The target is a diguanylate cyclase domain-containing protein from Priestia, of the family that makes the bacterial signal cyclic di-GMP. The binder is a nanobody of 125 residues, numbered straight along the chain shown. Every structure and ranking here was computed by a structure prediction model, and none has been tested in the laboratory.

Target sequence: MLLDRESPELLAILFLDLERFKSINDTHGHHHGDVLLRRVAERLRKCIPSSDFISRHGGDEFILVLHSLKTVEEIEEMTEQIVKEMSLPFYIDGDKVLTSTSVGISLFSKECQQHIIP
Starting design: DVQLVESGGGLVQPGGSLRLSCAASGRTSSVYTMGWFRQAPGKAREFVVAIRRSGTTKDAVSLEGRFTISRDNAKNTVYLQINSLRPEDTAVYYCASQDRLLIGRPIKEEDFAYWGQGTLVTVSS

Predicted starting complex, target first:
Amino acid sequence: MLLDRESPELLAILFLDLERFKSINDTHGHHHGDVLLRRVAERLRKCIPSSDFISRHGGDEFILVLHSLKTVEEIEEMTEQIVKEMSLPFYIDGDKVLTSTSVGISLFSKECQQHIIP
Amino acid sequence: DVQLVESGGGLVQPGGSLRLSCAASGRTSSVYTMGWFRQAPGKAREFVVAIRRSGTTKDAVSLEGRFTISRDNAKNTVYLQINSLRPEDTAVYYCASQDRLLIGRPIKEEDFAYWGQGTLVTVSS
Repeated sequence: MLLDRESPELLAILFLDLERFKSINDTHGHHHGDVLLRRVAERLRKCIPSSDFISRHGGDEFILVLHSLKTVEEIEEMTEQIVKEMSLPFYIDGDKVLTSTSVGISLFSKECQQHIIP
Repeated sequence: DVQLVESGGGLVQPGGSLRLSCAASGRTSSVYTMGWFRQAPGKAREFVVAIRRSGTTKDAVSLEGRFTISRDNAKNTVYLQINSLRPEDTAVYYCASQDRLLIGRPIKEEDFAYWGQGTLVTVSS
């Protein structure tokens, strides 16, 4: 299977962990945790292009698949913006909830279609 | 594998300047954030400064503008300019790099996969 390429592109898989999610559940209860996860997904959706994917993997983990960026530098910059956006307050039933995220990134080159970066 | 080689250490007088270099070789596609740690005699190794491929820098401790990091991605080399040197800057300076992108967490020594052998900077009064 051959891809017709006009320019090289990267595939980035971002693994996002919500810091202190268990603490938020313990403090505010599981219903607040569930609402928080939905609010996080909504905000992440607004941070990335509509053609890129968001998936929740487990309780407090999200996976983003970014497929239009060309350089490692562009992926770094977008990821830093996502981290900044996730640090903004969430409002849940009138309560202000602060969280943060850490992001690990796996990079693949679309030119090879077999790259796995551990 | 990736190898990191520091250079530029030496003996300097207080108030002087020094420029350290760190060149990465080998599988440089695995080199992401690069940075400097230092270990003074009798102290734990501490984070100094790091720089991403994008040029974004992270400082762990206020260095009063005396430490400037820069990066030449084409040469896989980072530079540390140290100005207004003080006796307390005496340390072995280590170059280190991460082998994956980690964003949104504090810089931790445990997240660096590759390390140089270190270069000694001595500031004598």

The starting design was predicted to sit across a helix and a neighboring strand of the target. The helix offers a row of acids, Glu73, Glu76, Glu77 and Glu80, with the greasy Val72 near one end. The strand runs from Thr101 to Leu107.

Three binder loops met this surface. In CDR1, Tyr32 lay against the target's Val72 and Leu107. In CDR2, Arg52 formed a salt bridge with Glu80 and touched Glu76, Arg53 covered Val72 and Glu73, and Ser54 touched Glu73 and Glu76, with hydrogen bonds to Glu76 from both its backbone and its side chain. In CDR3, Leu101 nestled among Val72, Glu76, Ile105 and Leu107, while Ile103 lay over Glu76, Thr79 and Glu80. Each of these two also made a backbone-to-backbone hydrogen bond to the strand, Leu101 with Ile105 and Ile103 with Val103. This was the first working design.

Mutant 1: positions 53 and 54

The mutations were arginine 53 to leucine and serine 54 to glutamine, both in CDR2. The mutant was a poorer predicted binder than the working design. Arg53 had covered Val72 and Glu73, and Ser54 had bonded to Glu76. The model gave no trustworthy placement for the mutant, so its new contacts cannot be read. Leucine can still cover a valine, but it has no charge to offer Glu73, which may have contributed.

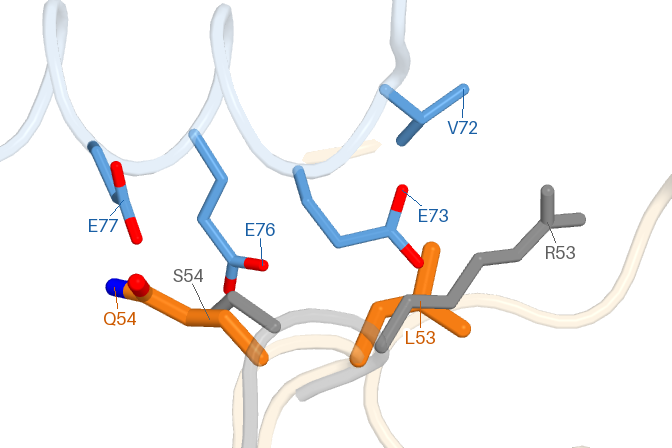
Arginine 53 to leucine and serine 54 to glutamine, near the target's Val72, Glu73, Glu76 and Glu77; the old side chains are gray, the new ones orange and the target's residues blue. Dashes in these pictures mark polar contacts in a single prediction; a bond that most other predictions lack is treated as absent in the text.

Mutant 2: positions 52, 53 and 54

Three neighbors in CDR2 changed together: arginine 52 to lysine, arginine 53 to tyrosine and serine 54 to asparagine. This, too, was a poorer predicted binder. Arg52 had held the salt bridge to Glu80, and the other two had covered Val72, Glu73 and Glu76. Lysine keeps the positive charge at 52, but tyrosine removes the one at 53, a plausible cost beside so many acids. With the mutant's pose uncertain, the three mutations cannot be told apart.

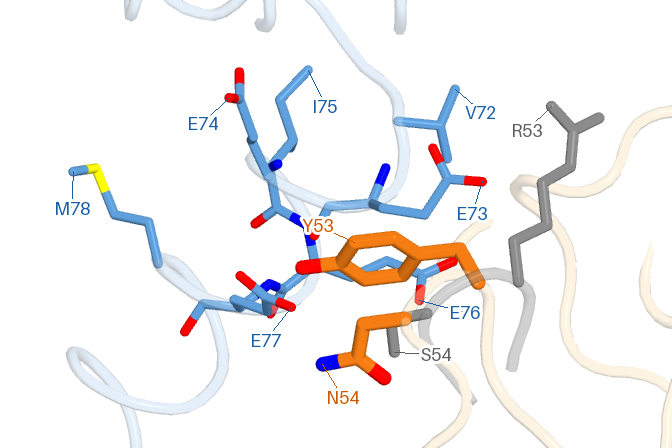
Arginine 53 to tyrosine and serine 54 to asparagine, laid onto the earlier design's pose, near the target's Val72, Glu73, Glu76 and Glu77.

Mutant 3: positions 54, 104 and 105

Here serine 54 became histidine in CDR2, while in CDR3 glycine 104 became asparagine and arginine 105 became histidine. The result was again a poorer predicted binder than the working design. Ser54 was the main contact of the three; Gly104 only grazed Val83, Thr101 and Ser102, and Arg105 only grazed Ser102. All three new side chains differ in size from the old, and a tight fit may have suffered, though no reliable pose was available to show where.

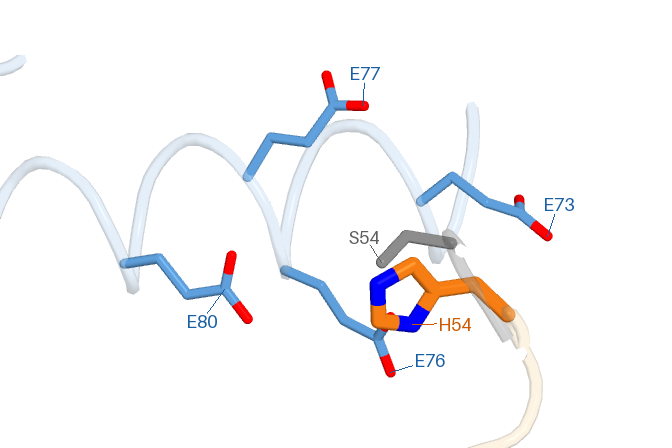
Serine 54 to histidine, near the target's Glu73, Glu76, Glu77 and Glu80.

Mutant 4: positions 52 and 53

Both CDR2 arginines were cut back, arginine 52 to glycine and arginine 53 to glycine. The mutant was a far poorer predicted binder. Arg52 had supplied the salt bridge to Glu80, and Arg53 had covered Val72 and Glu73. Glycine has no side chain to do either job, so the likely reason is the loss of two positive charges facing an acidic helix. The model did not place this mutant with confidence.

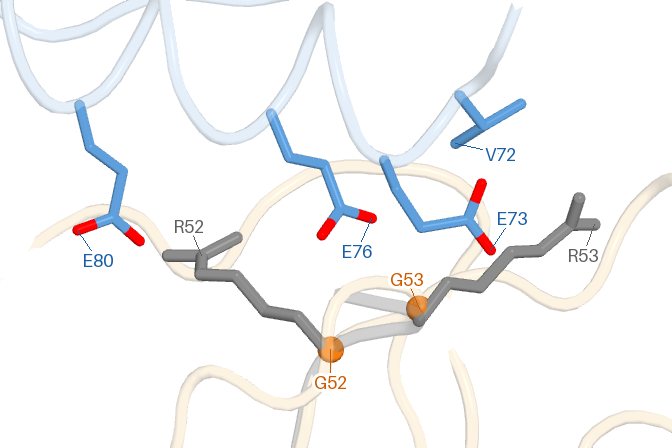
Arginine 53 to glycine and arginine 52 to glycine, laid onto the earlier design's pose, near the target's Val72, Glu73, Glu76 and Glu80.

Mutant 5: positions 54 and 103

The mutations were serine 54 to asparagine in CDR2 and isoleucine 103 to glutamine in CDR3. Compared with the working design, this was a far poorer predicted binder. Ile103 had spread over Glu76, Thr79 and Glu80 and bonded through its backbone to Val103. Glutamine is polar where isoleucine was greasy, which may have weakened that packing, but the mutant's own pose was unclear and asparagine 54 had changed as well.

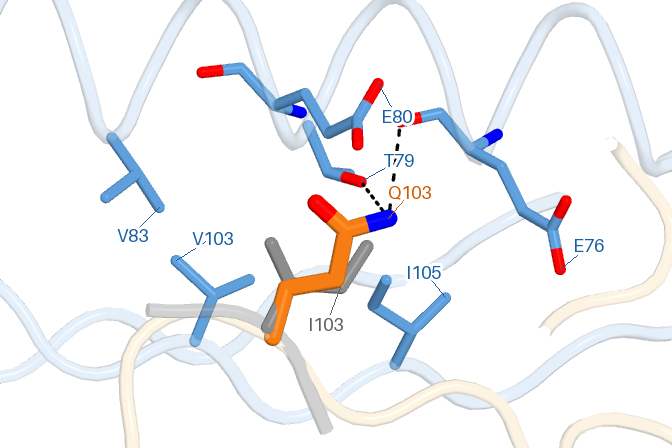
Isoleucine 103 to glutamine, near the target's Glu76, Thr79, Glu80, Val103 and Ile105.

Mutant 6: positions 31, 104 and 110

Valine 31 became arginine in CDR1, and in CDR3 glycine 104 became leucine and glutamate 110 became serine. The mutant was a far poorer predicted binder. Val31 and Glu110 had made no steady contact with the target, and Gly104 had only grazed it. Leucine is much bulkier than glycine and may have crowded the strand, but no dependable pose was found, and the old contacts alone do not explain so large a drop.

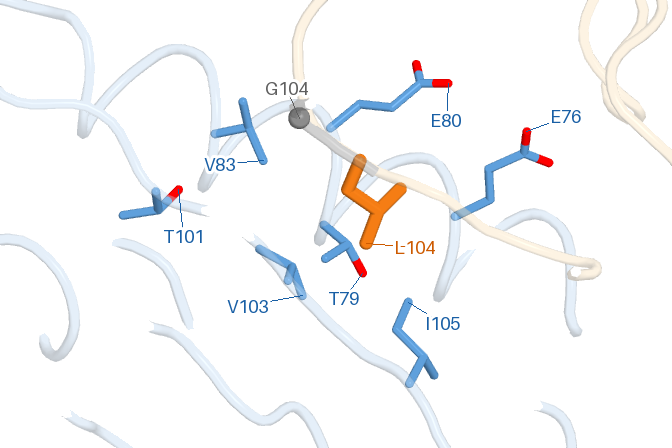
Glycine 104 to leucine, near the target's Val83, Thr101, Val103 and Ile105.

Mutant 7: positions 30 and 53

The mutations were serine 30 to valine in CDR1 and arginine 53 to lysine in CDR2. This was a better predicted binder, and it became the working design. The contacts do not explain the gain. Residue 30 touched nothing before or after, and Lys53 lost Arg53's steady hold on Val72 and Glu73. Tyr32 let go of Val72, and Ser54 kept its side-chain hydrogen bond to Glu76 but lost its backbone one; Ile103 gained a contact with Ile105. Lysine does at least preserve the positive charge near the acids.

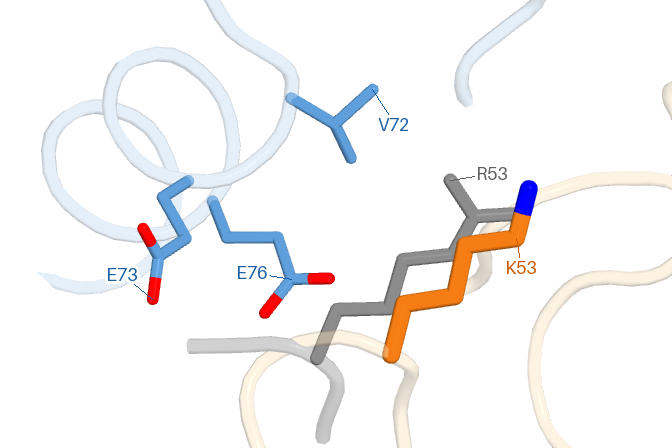
Arginine 53 to lysine, near the target's Val72, Glu73 and Glu76.

Mutant 8: positions 30, 52 and 54

Starting from the new working design, valine 30 returned to serine, arginine 52 became asparagine and serine 54 became aspartate. The mutant was a far poorer predicted binder. Arg52 had still been paired with Glu80, and Ser54 had still been bonded to Glu76. Asparagine gives up the positive charge and aspartate adds a negative one, so repulsion from the target's acids is a reasonable inference, although the pose was not reliable.

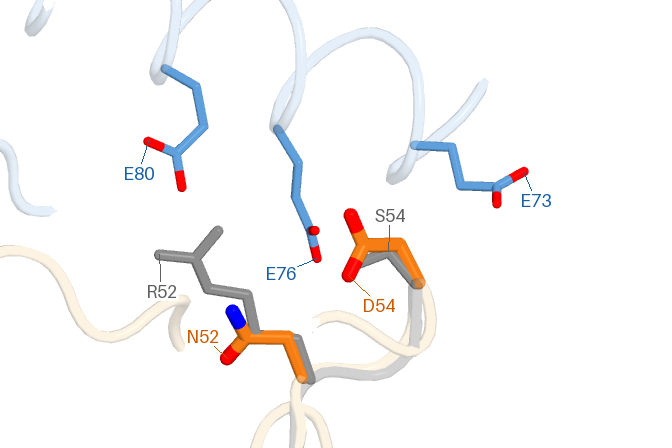
Serine 54 to aspartate and arginine 52 to asparagine, laid onto the earlier design's pose, near the target's Glu73, Glu76 and Glu80.

Mutant 9: positions 54 and 58

Two CDR2 mutations were made, serine 54 to asparagine and lysine 58 to glutamate. The mutant was about as good a predicted binder as the working design, which stayed in place. Asn54 touched Glu73 and Glu76, with a backbone hydrogen bond to Glu76 and another bond to Glu80. Lys53 reached Val72 and Glu73, and Tyr32 regained Val72, while Ile103 lost Ile105. Residue 58 touched nothing in either form. The extra contacts brought no predicted advantage, a reminder that counting them is not enough.

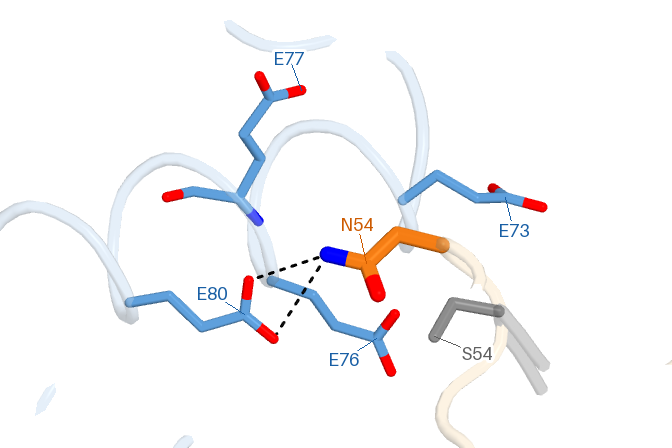
Serine 54 to asparagine, near the target's Glu73, Glu76, Glu77 and Glu80.

Mutant 10: positions 30, 101 and 102

Valine 30 became isoleucine in CDR1, and in CDR3 leucine 101 became isoleucine and leucine 102 became tyrosine. A better predicted binder resulted, and it took over as the working design. Ile101 kept Glu76, Ile105 and the backbone bond to Ile105, and added Leu107. Tyr102 settled on Gly104, where Leu102 had only grazed the strand. Ile103 lost its touch on Ile105, and residue 30 remained out of contact. A better greasy fit at 101 may have helped, but the three mutations came together.

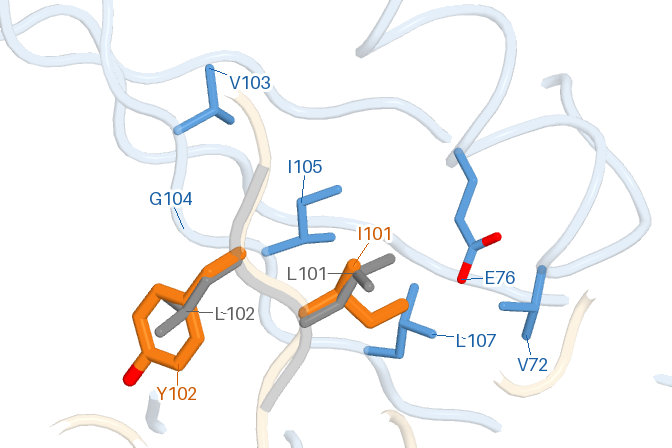
Leucine 101 to isoleucine and leucine 102 to tyrosine, near the target's Glu76, Gly104, Ile105 and Leu107.

Mutant 11: positions 30, 54 and 101

The mutations were isoleucine 30 to valine, serine 54 to asparagine and isoleucine 101 to leucine. The mutant was a poorer predicted binder than the working design. Leu101 kept its backbone bond to Ile105 but lost Leu107, and Asn54 only grazed Glu76 and Glu80 where Ser54 had bonded to Glu76. Less greasy contact at 101 and a weaker hold at 54 could both have contributed.

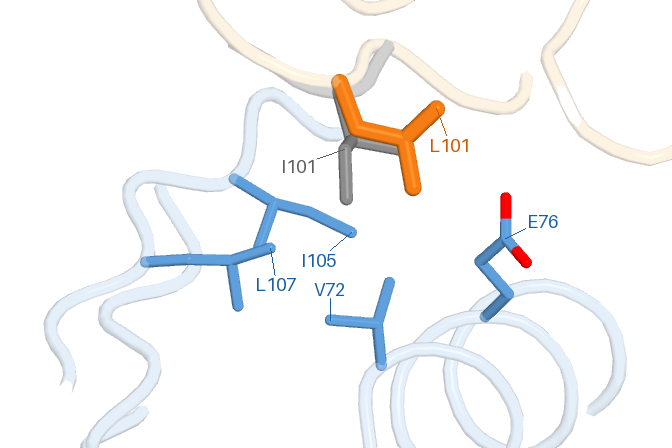
Isoleucine 101 to leucine, near the target's Val72, Glu76, Ile105 and Leu107.

Mutant 12: positions 54 and 102

Serine 54 became asparagine in CDR2 and tyrosine 102 became lysine in CDR3. As a predicted binder, the mutant was level with the working design, which was kept. Asn54 touched Glu73 and Glu76, with a backbone bond to Glu76 and further bonds to Glu77 and Glu80. Arg52 gained packing on Glu80, and Tyr32 and Lys53 both reached Val72. Against this, Lys102 only grazed Val103 after Tyr102 had rested on Gly104, and Arg105 lost Ser102. The losses may have offset the gains.

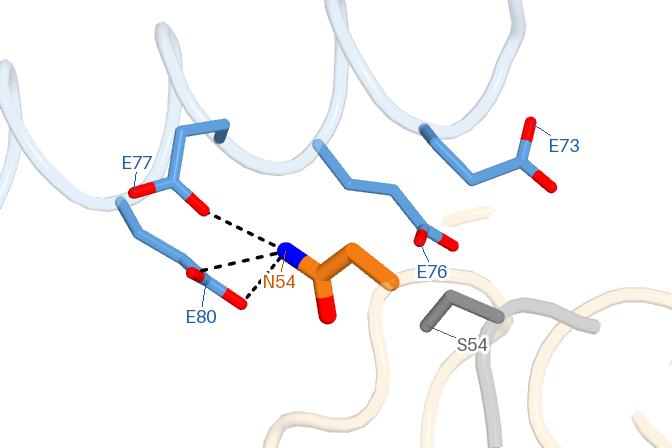
Serine 54 to asparagine, near the target's Glu73, Glu76, Glu77 and Glu80.

Mutant 13: positions 54 and 101

The pair was serine 54 to asparagine and isoleucine 101 to leucine. It gave a poorer predicted binder. Leu101 again lost Leu107 while keeping Glu76, Ile105 and its backbone bond. Asn54 touched Glu76 without a hydrogen bond, and Arg105 let go of Ser102. As in mutant 11, the smaller greasy contact at 101 is a likely factor, though not an isolated one.

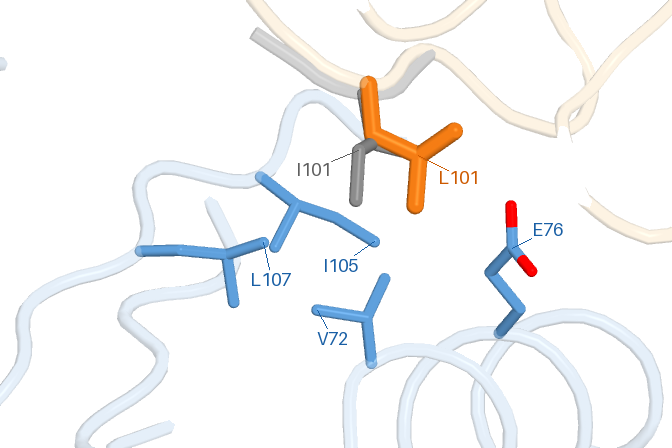
Isoleucine 101 to leucine, near the target's Val72, Glu76, Ile105 and Leu107.

Mutant 14: positions 30, 58 and 102

Isoleucine 30 became valine, lysine 58 became glutamate and tyrosine 102 became lysine. The mutant was a far better predicted binder and became the working design. Residues 30 and 58 made no steady contact before or after, and Lys102 only grazed Val103. Elsewhere, Tyr32 and Lys53 reached Val72 and Arg52 packed on Glu80, while Ser54 lost its side-chain bond to Glu76. Mutant 12 had made the same three gains without ranking higher, so the contacts do not explain the size of this improvement.

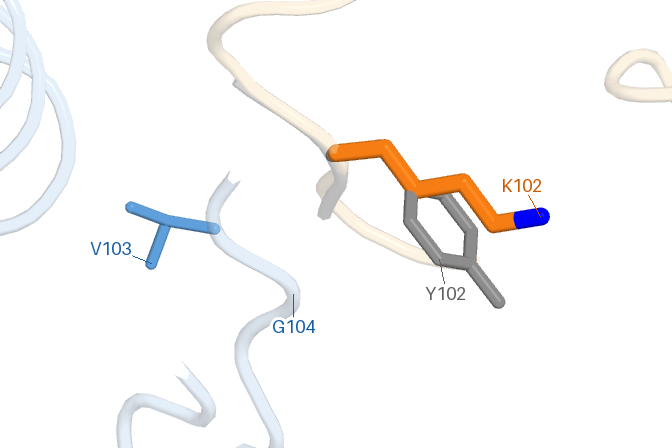
Tyrosine 102 to lysine, near the target's Val103 and Gly104.

Mutant 15: positions 103 and 104

Two CDR3 neighbors changed, isoleucine 103 to leucine and glycine 104 to tyrosine. This was a far poorer predicted binder than the working design. Ile103 had covered Glu76, Thr79 and Glu80 and bonded to Val103, while Gly104 had grazed Val83, Thr101 and Ser102. Leucine is as greasy as isoleucine, so the bulk of tyrosine at 104 is the likelier problem, but no confident pose supports the choice.

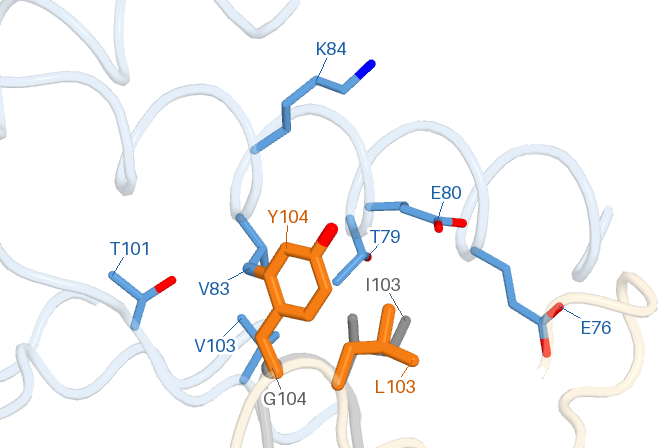
Isoleucine 103 to leucine and glycine 104 to tyrosine, near the target's Glu76, Thr79, Glu80, Val83 and Thr101.

The final design

The best design overall was mutant 14, a far better predicted binder than the starting design. It differs from the start by valine 30, lysine 53, glutamate 58, isoleucine 101 and lysine 102.

Final design: DVQLVESGGGLVQPGGSLRLSCAASGRTSVVYTMGWFRQAPGKAREFVVAIRKSGTTEDAVSLEGRFTISRDNAKNTVYLQINSLRPEDTAVYYCASQDRIKIGRPIKEEDFAYWGQGTLVTVSS

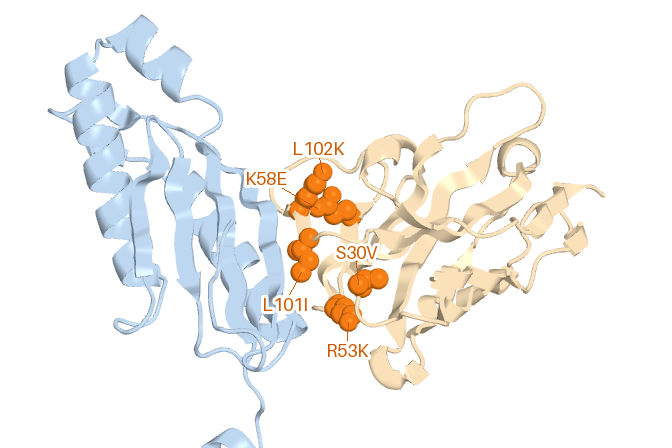
The whole final complex, with the target in pale blue, the binder in pale orange and the side chains that differ from the start as orange spheres.

What this target wants from a binder

The predictions favor positive charge facing the acidic helix. In the final model, Arg52 pairs with Glu80, and Lys53 covers Val72 and Glu73. Every mutant that changed Arg52 was poorer, even with lysine, though never by that mutation alone. At 53, lysine arrived with a gain, while leucine, tyrosine and glycine came with losses.

Position 54 suits a small polar residue. Serine bonds to Glu76 through its backbone and to Glu80; asparagine can match it in some combinations, but no change there accompanied an improvement. Thr56 also bonds to Glu80, and the framework's Asn73 to the target's Glu73.

The strand favors greasy residues. Isoleucine at 101 covers Ile105 and Leu107, and both mutants that restored leucine were poorer, always with asparagine 54 alongside. Isoleucine is the safest choice at 103. Tyr32 adds contact with Val72 and Leu107.

Glycine is best kept at 104, since asparagine, leucine and tyrosine all came with losses. Positions 30, 58 and 102 touch little, yet changed together in the largest gain; which of them mattered remains open.